Designing a nanobody against the UPF0225 protein TVNIR_3317

The target is TVNIR_3317, a bacterial protein of the UPF0225 family. Its binding site is built mostly from strands and loops, and offers aromatic side chains, acidic groups and exposed backbone.

Target sequence: MSKREKHGGGAGEACPCGSGTAREACCGRYLDGEAAAPTAEALMRSRYSAFVEGRREYLLRTWAEETRPDVLELDPGQRWLGLSIRATSAGGVADDVGEVEFVARSRVGGRGLRLHERSRFRRVDGQWFYVDGSFPGKRLA

Starting nanobody: QLQLVESGGGLVQAGGSMRLSCAASRNIYNYYVGWHRQAPGKQRELVAKIVTFGTIYADSVKGRFTISRDNTKNTVYLQMNSLKVEDTAVYYCAAGTKYGKDDYWGQGTQVTVSS

All structures, and all gains, losses and unchanged outcomes, are estimated by computation rather than measured. Numbering runs sequentially along each chain and follows no antibody scheme. Each mutant is made from, and compared with, the best design so far, called the reference.

At the start, the binder's CDR1 lies against target Leu113 to Glu117 and Gly133 to Phe135. CDR2 runs alongside target Val71 to Glu73 and reaches an aromatic pocket, while CDR3 pairs with the backbone of target Gly133 and Phe135.

The first mutant, Y32W with F53I, is a far poorer predicted binder. In the reference, binder Tyr32 hydrogen-bonds to target Glu117, and binder Phe53 sits among target Met44, Tyr48, Phe51, Trp80 and Phe102. The mutant cannot be placed reliably, so its contacts are unknown, and either mutation could be responsible.

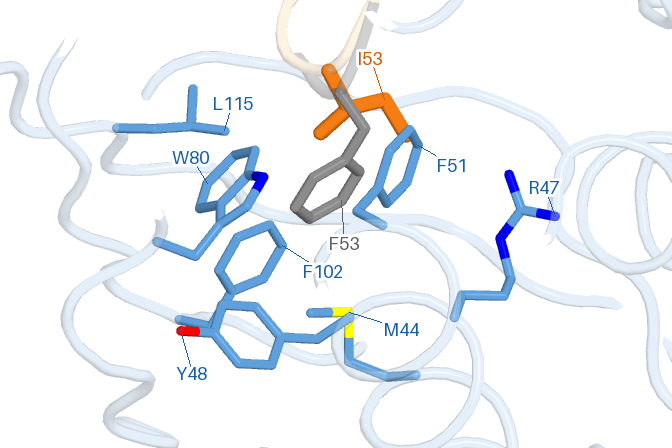
F53I, with the old side chain gray, the new one orange and target residues, including Phe51, Trp80 and Phe102, blue. Each close-up shows one of several predicted models, with close polar atoms joined by dashes; the text counts only contacts that most of the models share.

Y32T with A58L comes out far behind in the prediction. Threonine is probably too short to reach target Glu117, while binder Ala58 only brushes target Asp70 and Val71. No dependable model of this complex is available to check that reading.

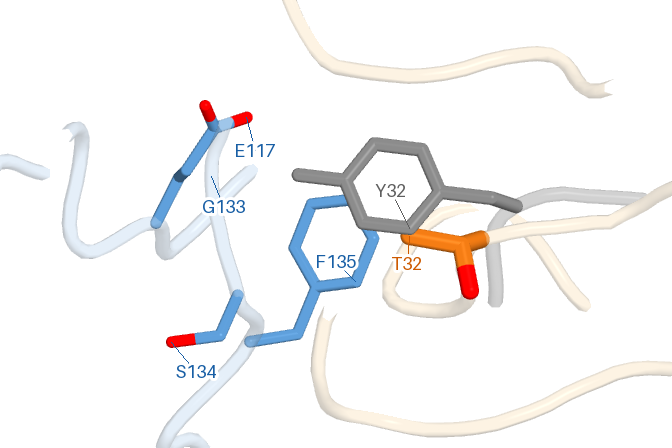
Y32T beside target Glu117 and Gly133 to Phe135.

Y29E with K98D is predicted to improve binding. In CDR1, Tyr29 rests against target Leu113, Arg114 and Leu115; glutamate keeps the Leu113 contact and hydrogen-bonds to the Arg114 backbone. Binder Asn30 gains bonds to the backbone of target Arg114 and His116, while Asp98 in CDR3 largely gives up the lysine's contact with target Ser134. The new CDR1 bonds may explain the gain, though neither mutation is tested alone. This mutant becomes the reference.

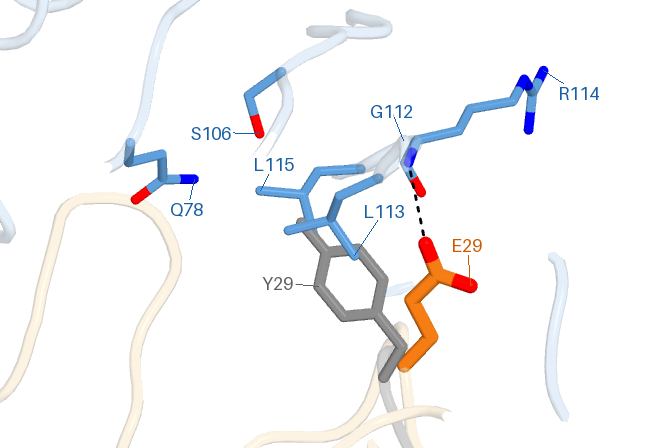
Y29E near target Leu113, Arg114 and Leu115.

For Y32W with T52M, the predicted effect is negative. Binder Tyr32 and Thr52 both offer a hydroxyl to the carboxylate of target Glu117. Tryptophan still lies against that glutamate, and methionine contacts target Phe102, Leu115 and Tyr130, but neither hydrogen-bonds to it. Packing seems a poor substitute for polar partners around a charged group.

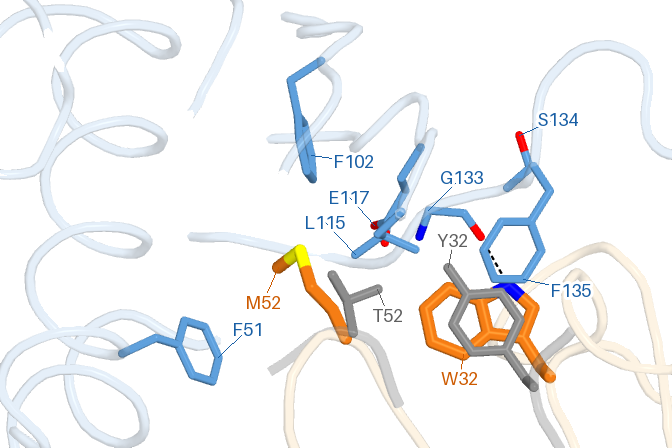
Y32W and T52M with target Phe102, Leu115, Glu117 and Phe135.

Y32I with T55H is predicted to be strongly deleterious. Isoleucine has no hydroxyl for target Glu117. Binder Thr55 pairs with target Glu73 through its backbone, which histidine could in principle also do, but the mutant's placement is too uncertain to tell.

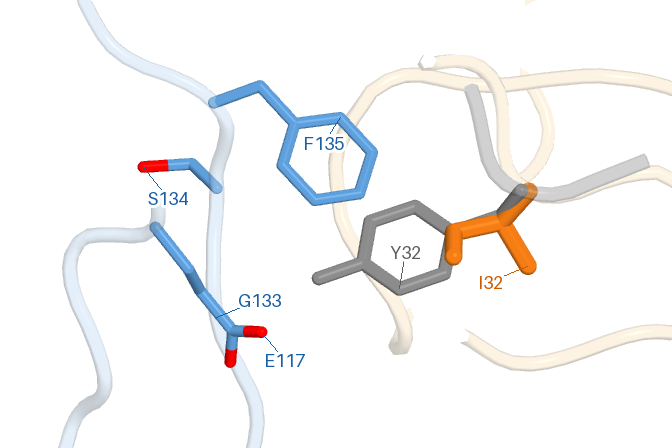
Y32I beside target Glu117 and Gly133 to Phe135.

Y32K with G54D is predicted to impair binding greatly, and gives no trustworthy complex. Lysine might pair with target Glu117, but lacks the ring that lies against target Gly133 to Phe135. Aspartate at binder position 54 would add bulk and negative charge near target Glu73.

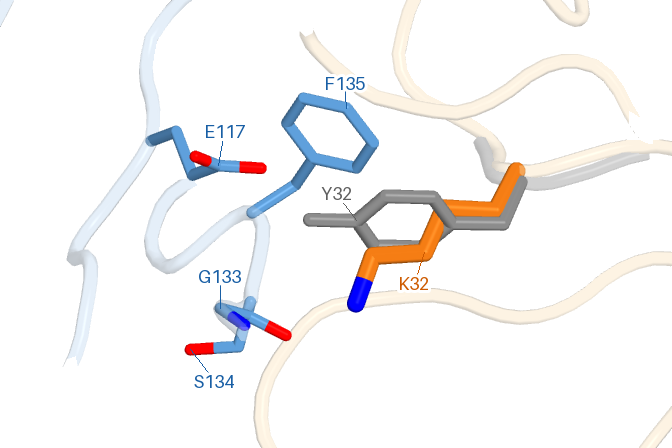
Y32K, laid onto the earlier design's pose, with target Glu117 and Phe135.

V51I with T52S comes out ahead in the prediction. In CDR2, Val51 has no stable target contact, whereas the longer isoleucine reaches target Trp63. Binder Ser52 loses threonine's contact with target Phe102 but keeps the Leu115 contact and the Glu117 hydrogen bond. Added hydrophobic contact with the hydroxyl preserved is a plausible reason for the gain, even though binder Glu29 and Asn30 lose their bonds to target Arg114. Both mutations enter the reference.

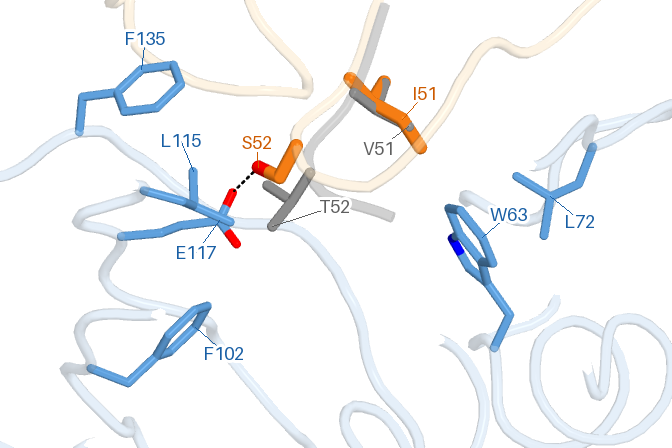
V51I and T52S with target Trp63, Phe102, Leu115 and Glu117.

The Y32Q, I56V mutant is a poorer predicted binder. Valine keeps the isoleucine's contacts with target Pro69 and Leu72. Glutamine retains only target Phe135 among the tyrosine's partners and makes no bond to Glu117, so binder position 32 is the likelier cause.

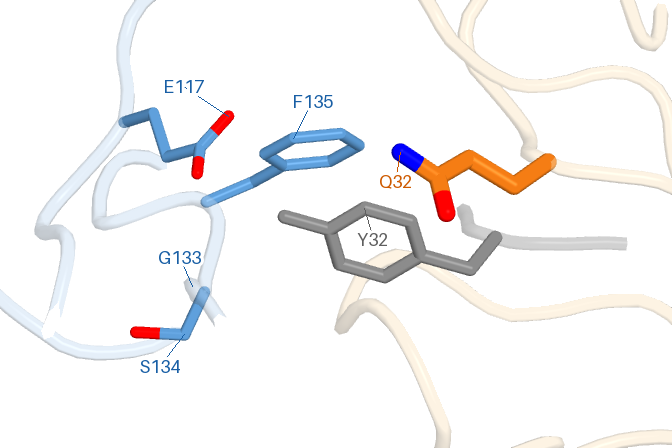
Y32Q beside target Glu117 and Gly133 to Phe135.

N30W with S52A is predicted to be deleterious. Tryptophan lies against target Arg114 and Lys138, where binder Asn30 has only glancing contacts. Alanine keeps target Leu115 but cannot hydrogen-bond to Glu117. This again points to the hydroxyl, although binder Asp98 also comes close to the like charge of target Asp132.

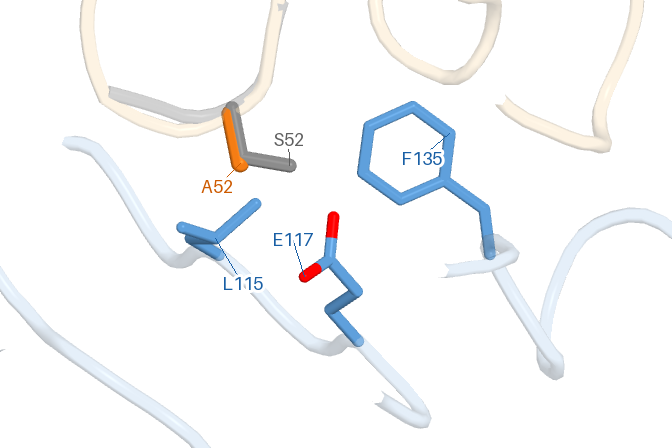
S52A with target Leu115, Glu117 and Phe135.

With S52D and Y57F, the predicted effect is strongly negative. Phenylalanine preserves the tyrosine's contacts with target Val71 and Glu73, including the backbone pairing. Aspartate, however, replaces a hydrogen-bond donor with a negative charge next to target Glu117, making repulsion the probable cause.

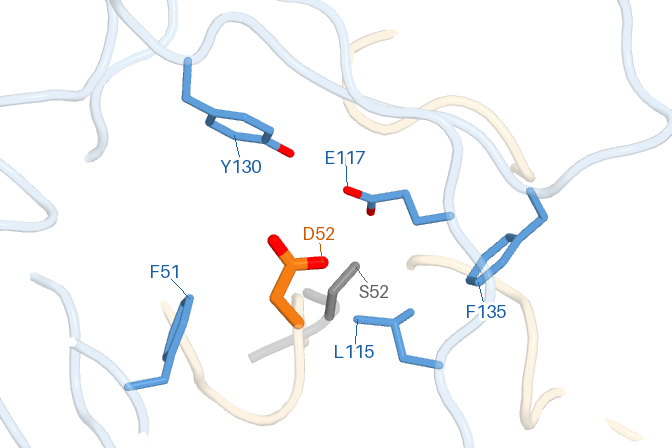
S52D with target Leu115, Glu117 and Tyr130.

N30V with S52L gives a much poorer predicted binder. Valine, like the asparagine before it, only grazes target Phe135. Leucine contacts target Phe102, Leu115 and Glu117 but loses serine's hydrogen bond. Covering a carboxylate with hydrocarbon is usually costly, and may be so here.

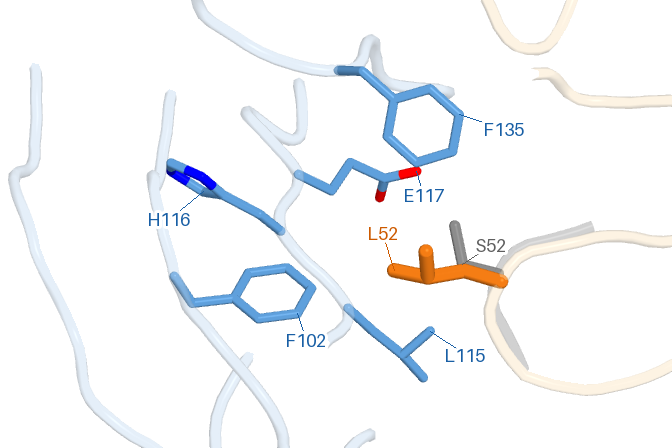
S52L with target Phe102, Leu115 and Glu117.

Y32H with F53Y falls far behind in the prediction. Histidine keeps target Phe135 but loses the bond to Glu117. Binder Tyr53 stays against target Phe51 and Trp80 and bonds to Tyr130, while giving up Phe102 and Leu115. Binder Tyr99 also loses its hold on target Thr67. Keeping both positions aromatic is apparently not enough.

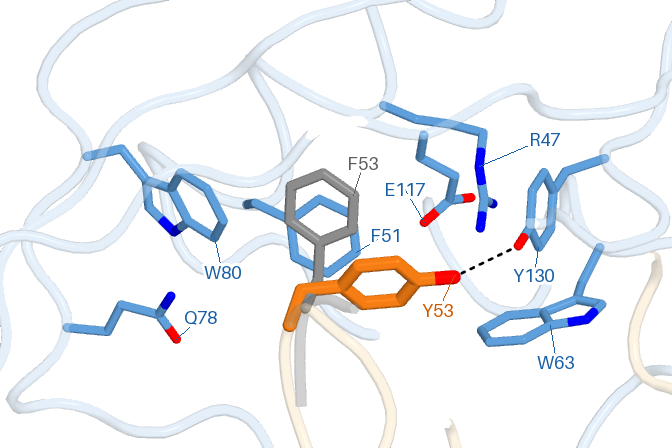
F53Y among target Phe51, Trp80 and Tyr130.

G96Y with Y104F, both in CDR3, is predicted to impair binding severely. Binder position 96 has no stable target contact before or after, and Phe104 loses the tyrosine's packing against target Leu140. Binder Tyr32 also loses its bonds to the target backbone. These changes hardly explain so large a drop; replacing glycine may distort the loop.

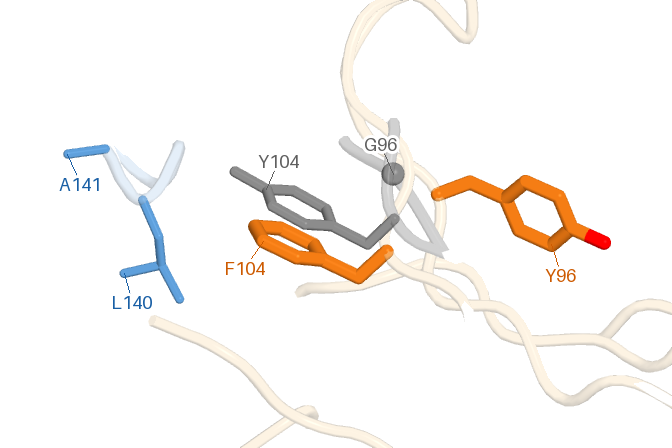
G96Y and Y104F with target Leu140 and Ala141.

E29D with G54A is predicted to be neutral. Binder Glu29 by now only skims target Leu113, so little is lost when aspartate makes no lasting contact. Binder Gly54 just meets target Glu73, and alanine adds only faint contacts with Phe51, Leu72 and Leu74. The reference is unchanged.

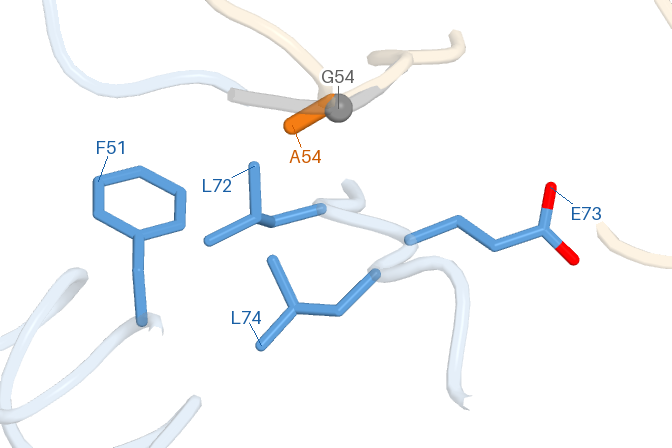
G54A near target Phe51 and Leu72 to Leu74.

For R26Y with G54K, the predicted effect is large and negative. In the reference, Arg26 of CDR1 bonds to the backbone of target Ala141. The mutant has no reliable placement, so we can only suppose that this bond is missed, or that lysine is too large for a space that tolerates alanine.

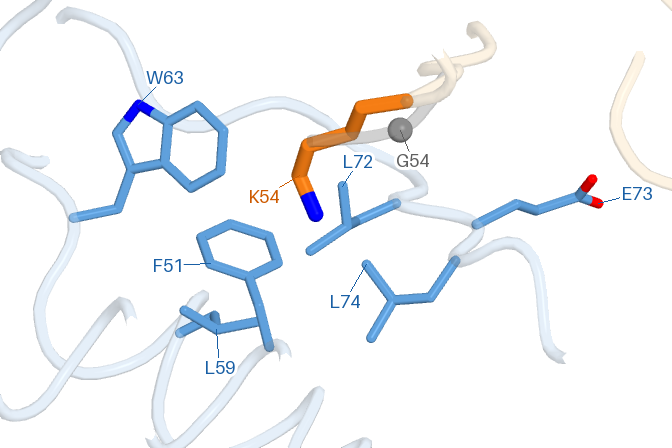
G54K, laid onto the earlier design's pose, with target Phe51, Trp63 and Leu72 to Leu74.

T97I with G100S gives a better predicted binder. In CDR3, Ile97 keeps threonine's backbone pairing with target Phe135 and its contact with Leu140, and adds packing against Lys138. Binder Gly100 has no stable contact, whereas serine bonds to target Asp132 through both side chain and backbone; the binder Tyr99 backbone joins in. Either mutation may contribute, and both are carried forward. Notice that binder Tyr32 loses its bonds to the target backbone here too, which suggests they matter less than its bond to Glu117.

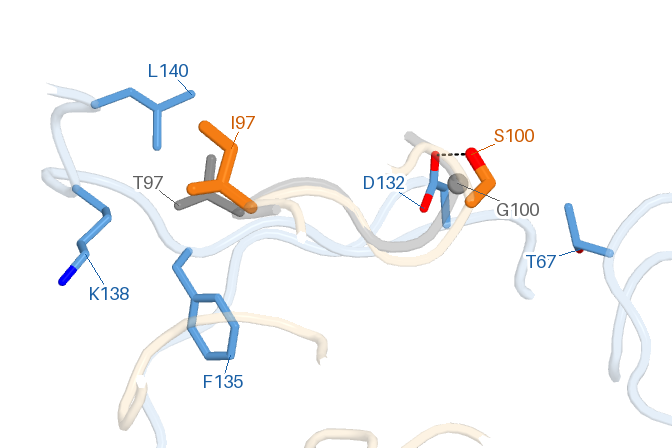
T97I and G100S with target Asp132, Phe135, Lys138 and Leu140.

I56Y with Y57I is predicted to be highly deleterious. Binder Ile57 keeps the tyrosine's contacts with target Val71 and Glu73. Binder Tyr56 stays on target Pro69 but trades Leu72 for packing and a hydrogen bond with Asp70, and the CDR3 backbone bonds to target Asp132 disappear. The new bond apparently cannot repay those losses.

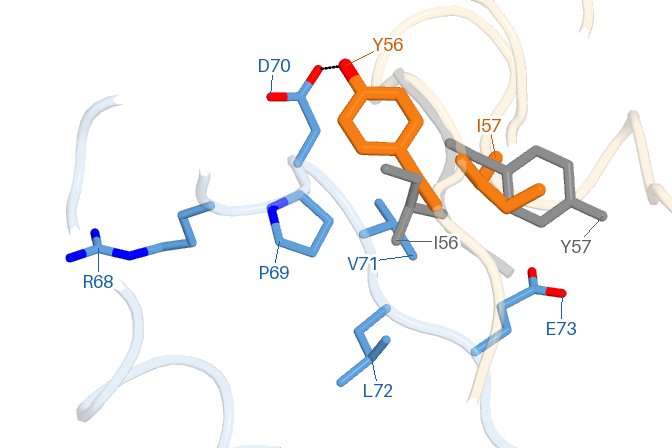
I56Y and Y57I along target Arg68 to Glu73.

The best design overall carries Y29E, V51I, T52S, T97I, K98D and G100S, and is a far better predicted binder than the start, with a confidently modelled interface.

Final nanobody: QLQLVESGGGLVQAGGSMRLSCAASRNIENYYVGWHRQAPGKQRELVAKIISFGTIYADSVKGRFTISRDNTKNTVYLQMNSLKVEDTAVYYCAAGIDYSKDDYWGQGTQVTVSS

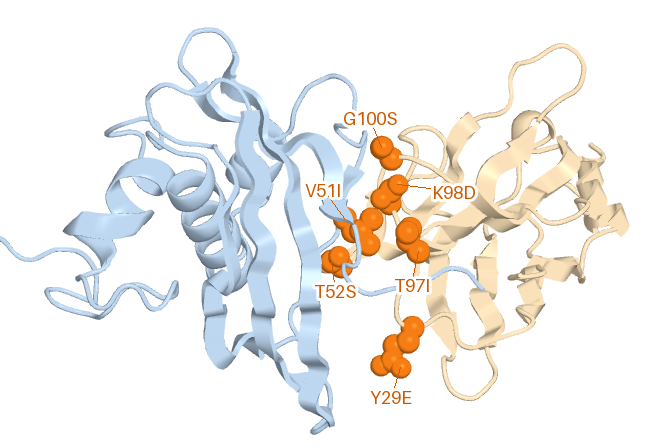
The final complex, with the target pale blue, the binder pale orange and side chains that differ from the start as orange spheres.

What does this target want from a binder? Because mutations come in pairs, preferences at single positions are inferences. The predictions favor hydroxyl donors around target Glu117, with tyrosine at binder position 32 and serine or threonine at 52. They favor hydrophobic CDR2 side chains nearby: Ile51 against target Trp63, Phe53 against target Phe51 and Trp80, and Ile56 against target Pro69 and Leu72. Binder positions 55, 57, 97 and 99 supply backbone pairing. In CDR3, the favored residues are isoleucine at 97 and tyrosine at 104, both on target Leu140, and serine at 100 for target Asp132.

The predictions argue against replacing binder Tyr32, against acidic or purely hydrophobic side chains at 52, against charged ones at 54, and, less certainly, against bulky rings at 56 and 96. Above all, they favor adding contacts while keeping hydrogen-bond partners on target Glu117.